# Fitting a nanobody to the helices of an integrase

The surface this nanobody covers is mostly helical, with leucines, alanines and aromatic rings set among polar side chains. It belongs to an integrase from Nocardioides sp. S5, and the sequence here may be just one domain of that protein.

The target: MAGTRRLNEYLLAAHRDGRIKLASIAKMHSYHLARCLQFVRARRAQQAAHRQGMAVDEWVTLHGEPSTCLAQTTRDDFRAYSEHRRATVKHNSWNTEESSIAGFFSYAADVGWIERDPRPL

The starting nanobody: QVQLVESGGGLVQAGGSLRLSCAASGSVSNIYLTGWYRQAPGKQRELVAVILSGGLTGYADSVEGRSTISSDNAKNTVYLQLSSLKPEDTAVYYCNAIKFAGPGSPDVYLYWGQGTQVTVSS

Modelled complex:
Amino acid sequence: MAGTRRLNEYLLAAHRDGRIKLASIAKMHSYHLARCLQFVRARRAQQAAHRQGMAVDEWVTLHGEPSTCLAQTTRDDFRAYSEHRRATVKHNSWNTEESSIAGFFSYAADVGWIERDPRPL
Amino acid sequence: QVQLVESGGGLVQAGGSLRLSCAASGSVSNIYLTGWYRQAPGKQRELVAVILSGGLTGYADSVEGRSTISSDNAKNTVYLQLSSLKPEDTAVYYCNAIKFAGPGSPDVYLYWGQGTQVTVSS
């Protein structure tokens, strides 16, 4: 699966280090992180298709799925994701979801995959 | 669009082994993760093992050292091999899967199977 290697590395490292429980890997954390990743990948495909004047399905047929990984999330990407989710879910559900995602970006900064967390301060 | 069907459960003597199968059918592309859970009577459902896209695996402490999760992508099937079975492994075993929607869609889907009974007699 394209773009999931660093996500998978984070989840297993966080479990090994005692930061998350194994059940969270198969359910809550995986679901939260996978949704964010898929949103960013979808944004990349949609933006590319728009620039080329074609439907996103057509663009994907020609170019394949984007290889964008979660560590490549920009501030604009995360702002868009946050706006999308807050319109759909209750405040407490978003807080829980954001907490899962924060764990990934904190880890990514610590191991040098990114210079800085893309979430607002 | 994804159906998960567990099989391979049954009655087994303590110390025995079973291989459980989670067969996925329908729109099976882009499955990111498959997990195996179990639920004994009167207890909460608990994760047993997980396999991520790319083959990385994780195990609950209660089955580590006596279980193996694996996949056969040609058959769209994930296996859970349990050995050295104990009466406390008696439970209904469920699989789940997390699937990405195709590119251009931000959706992620969660599917559950209906379960298979494992009964370990002393």

Nothing here has been tested at the bench: the structures and all changes in binding are a model's predictions. Residues are numbered sequentially along each chain, without an antibody numbering scheme.

At the start, the binder's CDR1 and CDR2 meet the target around N8, L12 and A26, while CDR3 runs along the helix from Y31 to Q46. Each step makes substitutions in the incumbent, the best design so far, and is compared with it.

## Step 1: Y32H+V50D+L56D

Y32H+V50D+L56D is predicted to weaken binding sharply. In the incumbent, Y32 hydrogen-bonds to target N8, V50 rests on target A26, and L56 covers target N8 and L12. The variant cannot be placed reliably, but putting carboxylates against greasy side chains is a likely cost.

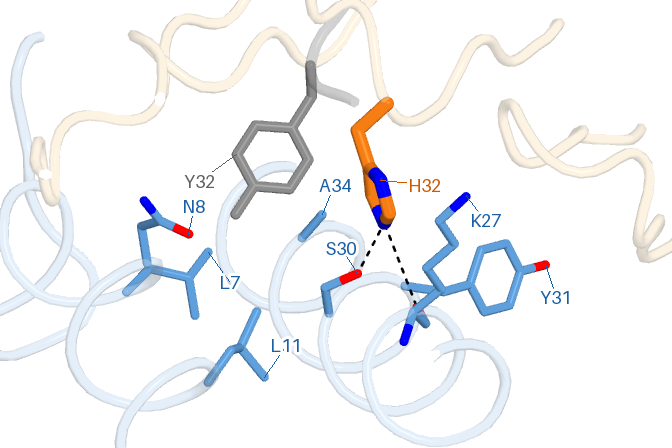
Y32H near target L7, N8 and A34, with the old side chain in gray, the new one in orange and target residues in blue. In every panel, a dashed line is a polar contact in that particular model; the text goes by what most predictions agree on, which may be fewer bonds.

## Step 2: F100H+P103L

With F100H+P103L, computed binding goes down. In CDR3, F100 spans target M1, T4, A34, L37 and Q38, whereas the smaller, more polar histidine keeps only M1 and Q38. L103 reaches more of the target than proline does, but the loop loses backbone hydrogen bonds to target Y31, Q38 and Q46.

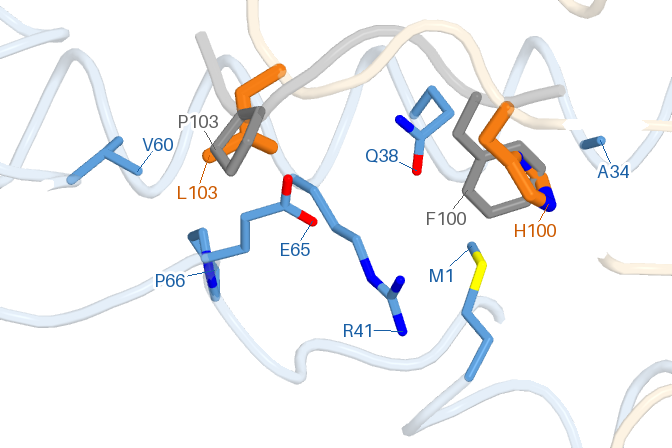
F100H and P103L among target M1, Q38, V60 and E65.

## Step 3: L52F+F100M

L52F+F100M is predicted to boost binding. In CDR2, F52 keeps leucine's contacts with target N8 and L12 and adds L11, plausibly filling a hydrophobic patch more fully. The flexible M100 retains target M1, A34 and Q38. Binder Y37 and N96 also gain hydrogen bonds to the target backbone at A23 and A26. Neither substitution can be credited alone, and both enter the new incumbent.

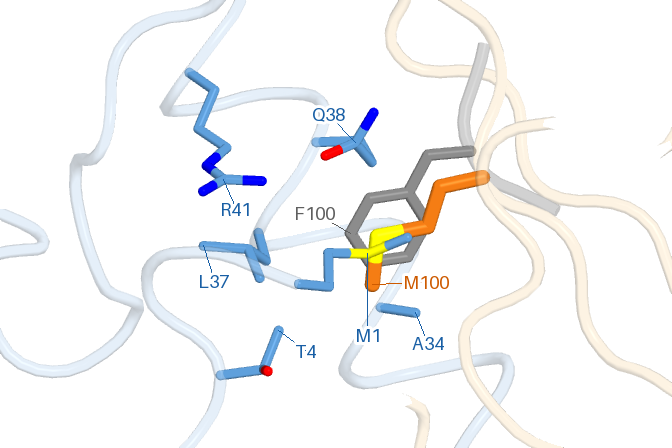
F100M beside target M1, A34 and Q38.

## Step 4: N30V+P106E

Predicted binding is reduced by N30V+P106E. V30 in CDR1 settles against target M1, and E106 keeps proline's contact with target F39 while adding a hydrogen bond to H84. Binder V108 leaves target Q38, but the contacts otherwise explain little. The loop may miss proline's rigidity.

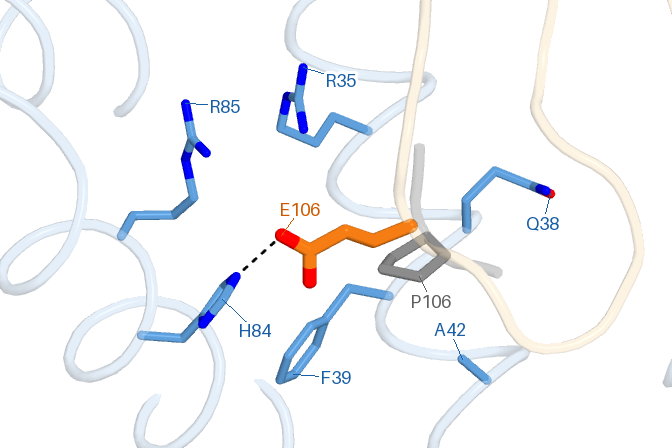
P106E near target Q38, F39 and H84.

## Step 5: F52S+P103Y

Computed binding goes down steeply with F52S+P103Y. No dependable arrangement of the complex emerges. Serine is probably too small and polar to replace the ring covering target L11 and L12, while tyrosine brings bulk where P103 meets target V60 and E65.

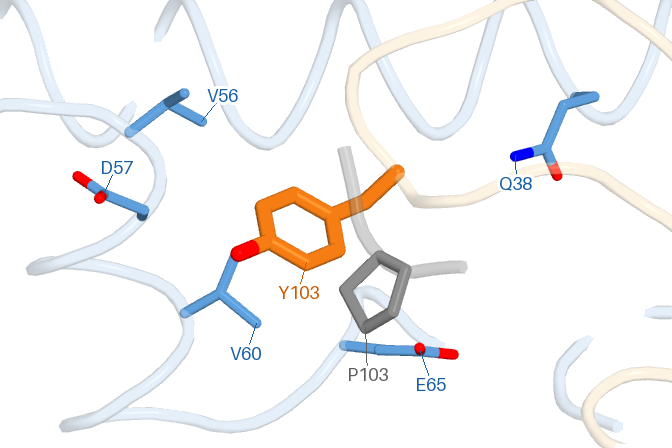
P103Y near target V60 and E65.

## Step 6: Y32R+L33E

Y32R+L33E is predicted to diminish binding greatly. The incumbent's Y32 lies against target M1, T4, L7 and N8, and L33 against target A26. These uncharged surfaces seem poor partners for charged CDR1 side chains, though the variant's position is too uncertain to tell.

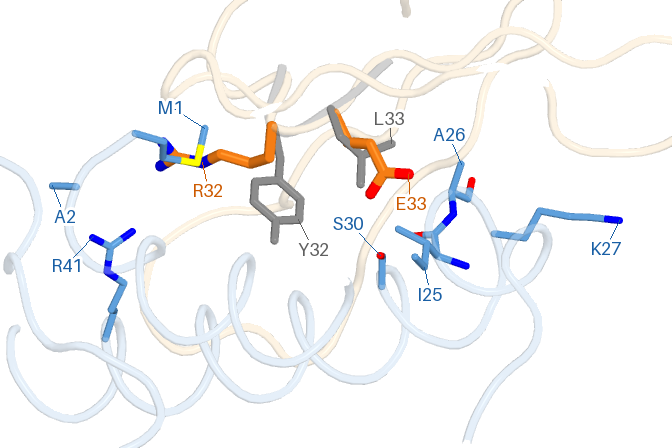
Y32R and L33E, laid onto the earlier design's pose, near target M1, A26 and S30.

## Step 7: Y32F+M100L+V108A

For Y32F+M100L+V108A, predicted binding is much reduced. F32 keeps the ring's contacts but has no hydroxyl to bond with target N8. L100 loses target Q38, and the shorter A108 gives up target A34, R35 and Q38. A new salt bridge from binder D107 to target R35 apparently cannot make up for this.

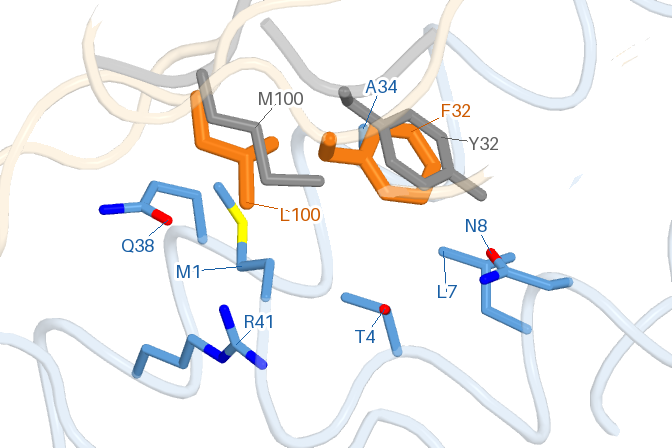
Y32F and M100L around target M1, N8, A34 and Q38.

## Step 8: S53T+G102Y+P103R

S53T+G102Y+P103R is predicted to weaken binding. T53 trades serine's hydrogen bond to the target M1 backbone for one from its own backbone to target N8. Y102 reaches target R41, V60 and E65, where glycine had no lasting contact, but R103 only grazes V60 and T61. The tyrosine seems largely to take over surface that proline already covered.

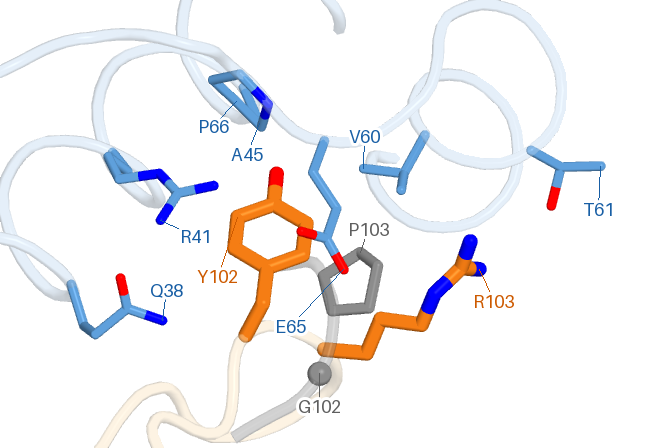
G102Y and P103R near target R41, V60 and E65.

## Step 9: Y32F+L33F

Under Y32F+L33F, computed binding goes down. F33 meets target A26 just as leucine does, while F32 loses target M1 and N8, including the hydrogen bond. Binder I98 also slips off target Y31. As in step 7, the result suggests a role for the tyrosine hydroxyl without isolating it.

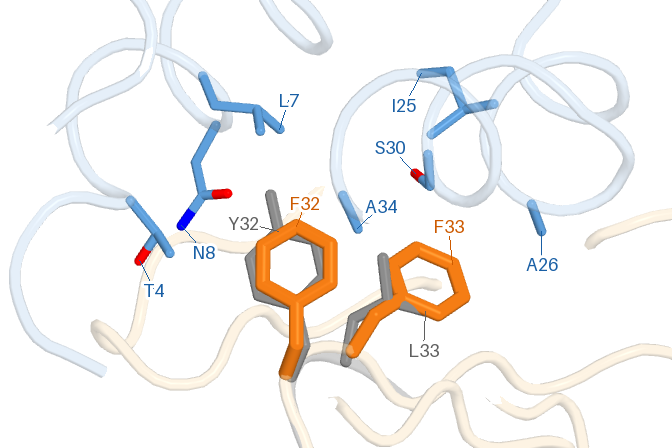
Y32F and L33F near target L7, N8 and A26.

## Step 10: G54P+T57L+P103F

G54P+T57L+P103F is predicted to diminish binding severely. Positions 54 and 57 hardly engage the target before or after, and F103 adds target P66 to V60 and E65. Binder S53 loses its hydrogen bond to target M1, perhaps because the neighboring proline strains CDR2. The contacts do not account for so large a drop.

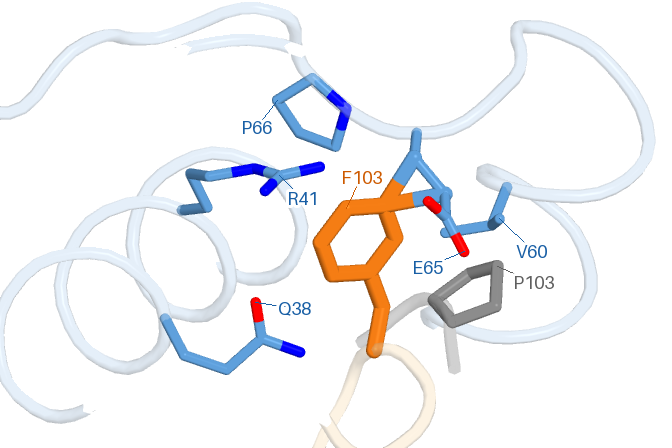
P103F beside target V60, E65 and P66.

## Step 11: L33T+T57F+P106T

Predicted binding is reduced with L33T+T57F+P106T. The shorter T33 only brushes target A26, F57 remains at the fringe of target L12, and T106 preserves the contact with target F39. Looser packing in CDR1 or a more flexible CDR3 could be responsible.

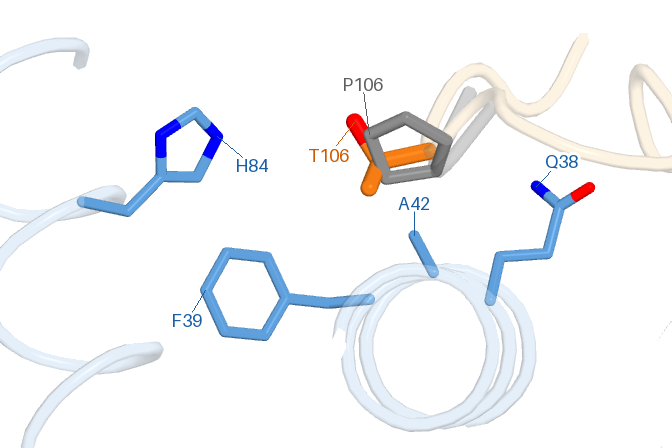
P106T beside target Q38 and F39.

## Step 12: F52Y+P106N

F52Y+P106N is predicted to weaken binding drastically. The model finds no trustworthy placement for this variant. Tyrosine could force a hydroxyl into the patch around target L11 and L12, and asparagine replaces the nonpolar proline ring that sits against target F39.

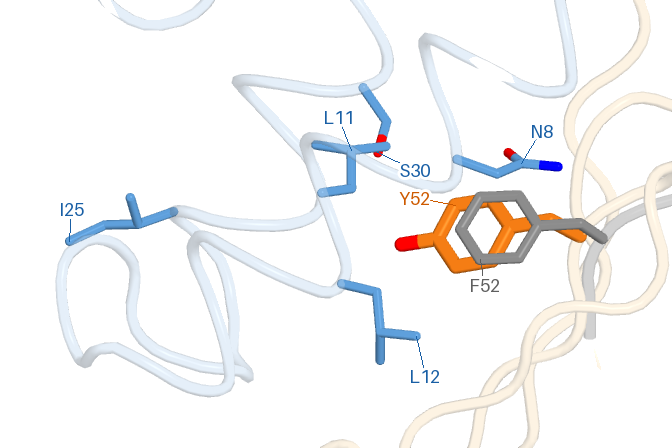
F52Y among target N8, L11 and L12.

## Step 13: G54S+Y59N+S105V

Computed binding goes down with G54S+Y59N+S105V. S54 gains a hydrogen bond to target N8, N59 stays peripheral near target L22, and V105 keeps the backbone bond to target Q38. Elsewhere, binder Y37, N96 and V108 lose hydrogen bonds, so the local gain may come with a poorer overall fit.

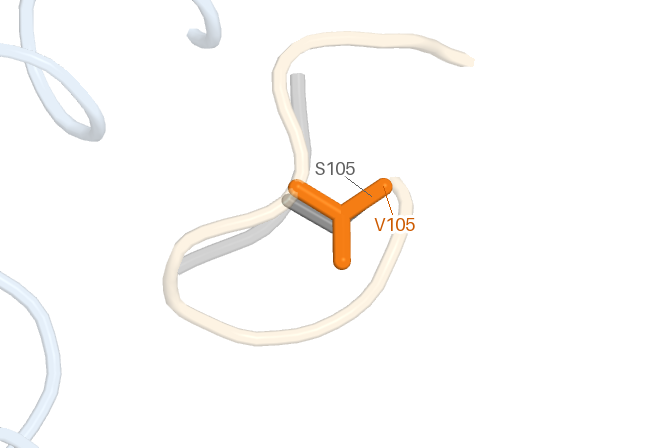
S105V, with no target residue close enough to be drawn.

## Step 14: Y32I+I98L

Y32I+I98L is predicted to diminish binding. I32 touches only target M1, abandoning T4, L7 and N8. At the base of CDR3, L98 meets target S30 and Y31 just as isoleucine does, which makes the missing tyrosine the likelier cause.

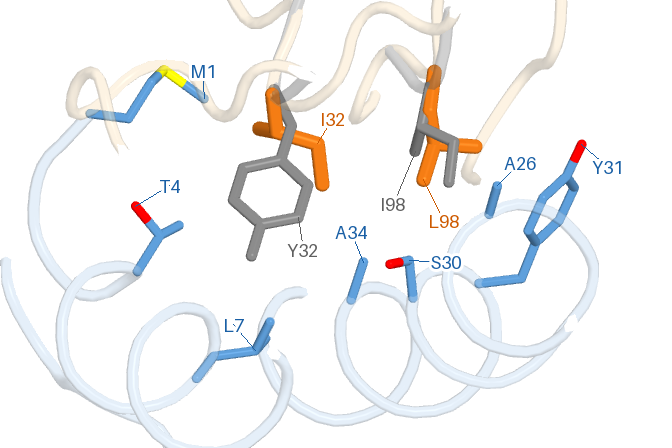
Y32I and I98L near target M1, L7, S30 and Y31.

## Step 15: N30G+L56W+I98L

With N30G+L56W+I98L, predicted binding is improved. G30 stays marginal, and L98 keeps target S30 and Y31. W56 gives up target N8 but holds L12, a reasonable partner for a broad ring. Binder V50 gains target L22, M100 gains T4, and the S53 backbone bonds to N8. The binder may be seating better, even though its L33 and Y37 draw away from target A26. All three substitutions carry forward.

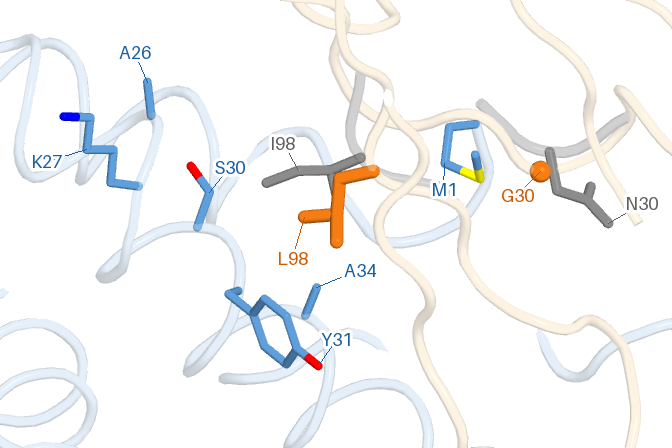
N30G and I98L near target M1, S30 and Y31.

## Step 16: L33F+G58Y+S105M

L33F+G58Y+S105M sends computed binding far down. L33 and G58 only skim the target, near A26 and L22 respectively, and S105 bonds to target Q38 through its backbone. All three side chains grow, so crowding is possible, but the modelled complex is too uncertain to show it.

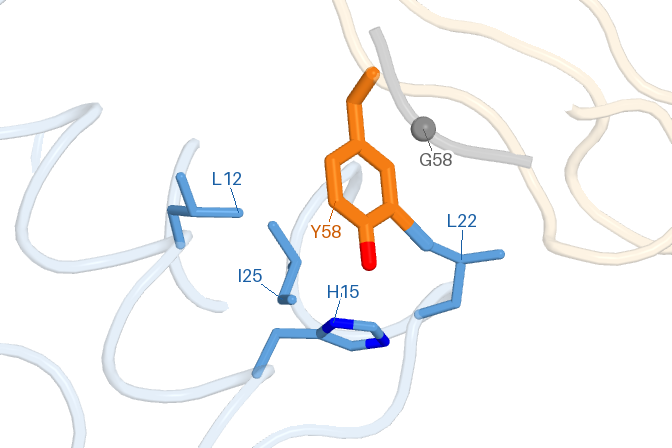
G58Y near target L12, H15 and L22.

## Step 17: F52S+G104R

F52S+G104R is predicted to weaken binding markedly. F52 now lies against target N8, L11 and I25, while serine scarcely reaches N8, and binder S53 loses its hydrogen bonds. R104 forms a salt bridge with target D57, apparently too little to offset an emptied hydrophobic patch.

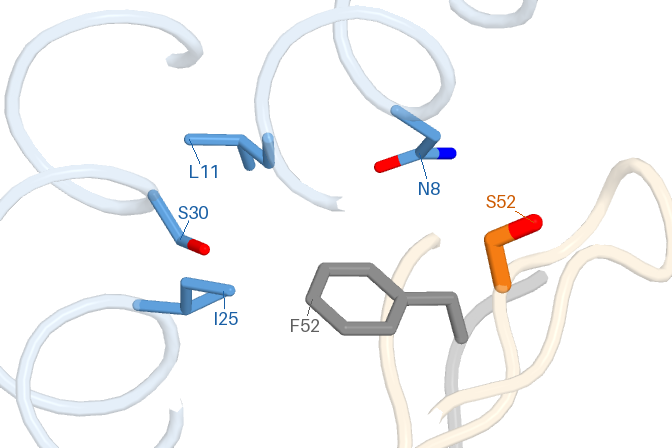
F52S near target N8, L11 and I25.

## Step 18: G30S+G104P+L110P

G30S+G104P+L110P is predicted to strengthen binding. Binder S30 and P104 touch the target only lightly, but P110 rests against target Y31, which leucine merely grazed. Binder Y32 gains target A34, M100 gains L37, and P103 gains A42, although CDR3 loses backbone hydrogen bonds to Q38. The prolines may stiffen the loop in a shape that fits. All three substitutions are kept.

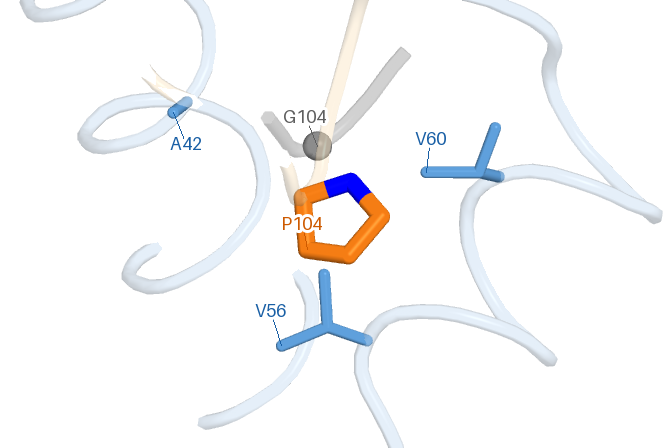
G104P near target A42, V56 and V60.

## What this target wants

The best design is the incumbent after step 18, carrying N30S+L52F+L56W+I98L+F100M+G104P+L110P. Its predicted binding is greatly improved over the start, and its interface is modelled with confidence.

The final nanobody: QVQLVESGGGLVQAGGSLRLSCAASGSVSSIYLTGWYRQAPGKQRELVAVIFSGGWTGYADSVEGRSTISSDNAKNTVYLQLSSLKPEDTAVYYCNALKMAGPPSPDVYPYWGQGTQVTVSS

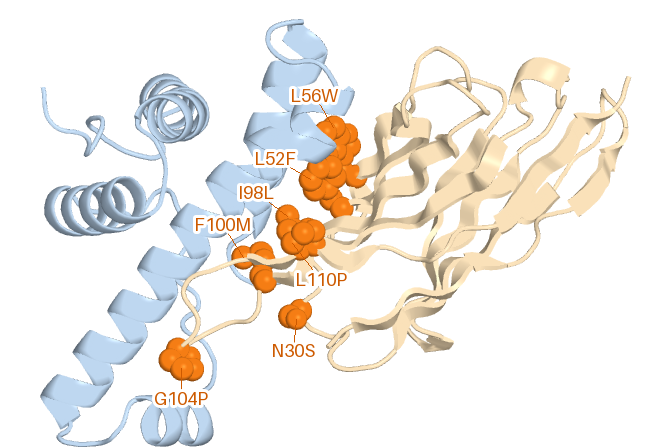
The final complex, with the target in pale blue, the binder in pale orange and side chains that differ from the start as orange spheres.

The predictions favor large hydrophobic side chains in CDR2, with F52 and W56 over target L11, L12 and I25. Beside them, binder L47 and V50 cover target L22. Target N8 is the polar anchor, bonded by binder Y32 and the backbone of S53. Every variant that replaces Y32 fares worse, though always alongside other substitutions.

In CDR3, the predictions favor mostly nonpolar side chains along the target helix. Binder L98 and P110 meet Y31, M100 spans M1, T4, A34, L37 and Q38, and V108 meets A34 and R35. Binder D107 adds a salt bridge to R35. Prolines appear to suit this loop, and no variant that replaces P103 or P106 comes out ahead.

The things to avoid, by these predictions, are a small or hydroxyl-bearing residue at binder position 52, charges facing the hydrophobic patches, and bulky replacements for P103. A new hydrogen bond or salt bridge at the rim is a poor reason to give up packing at the center.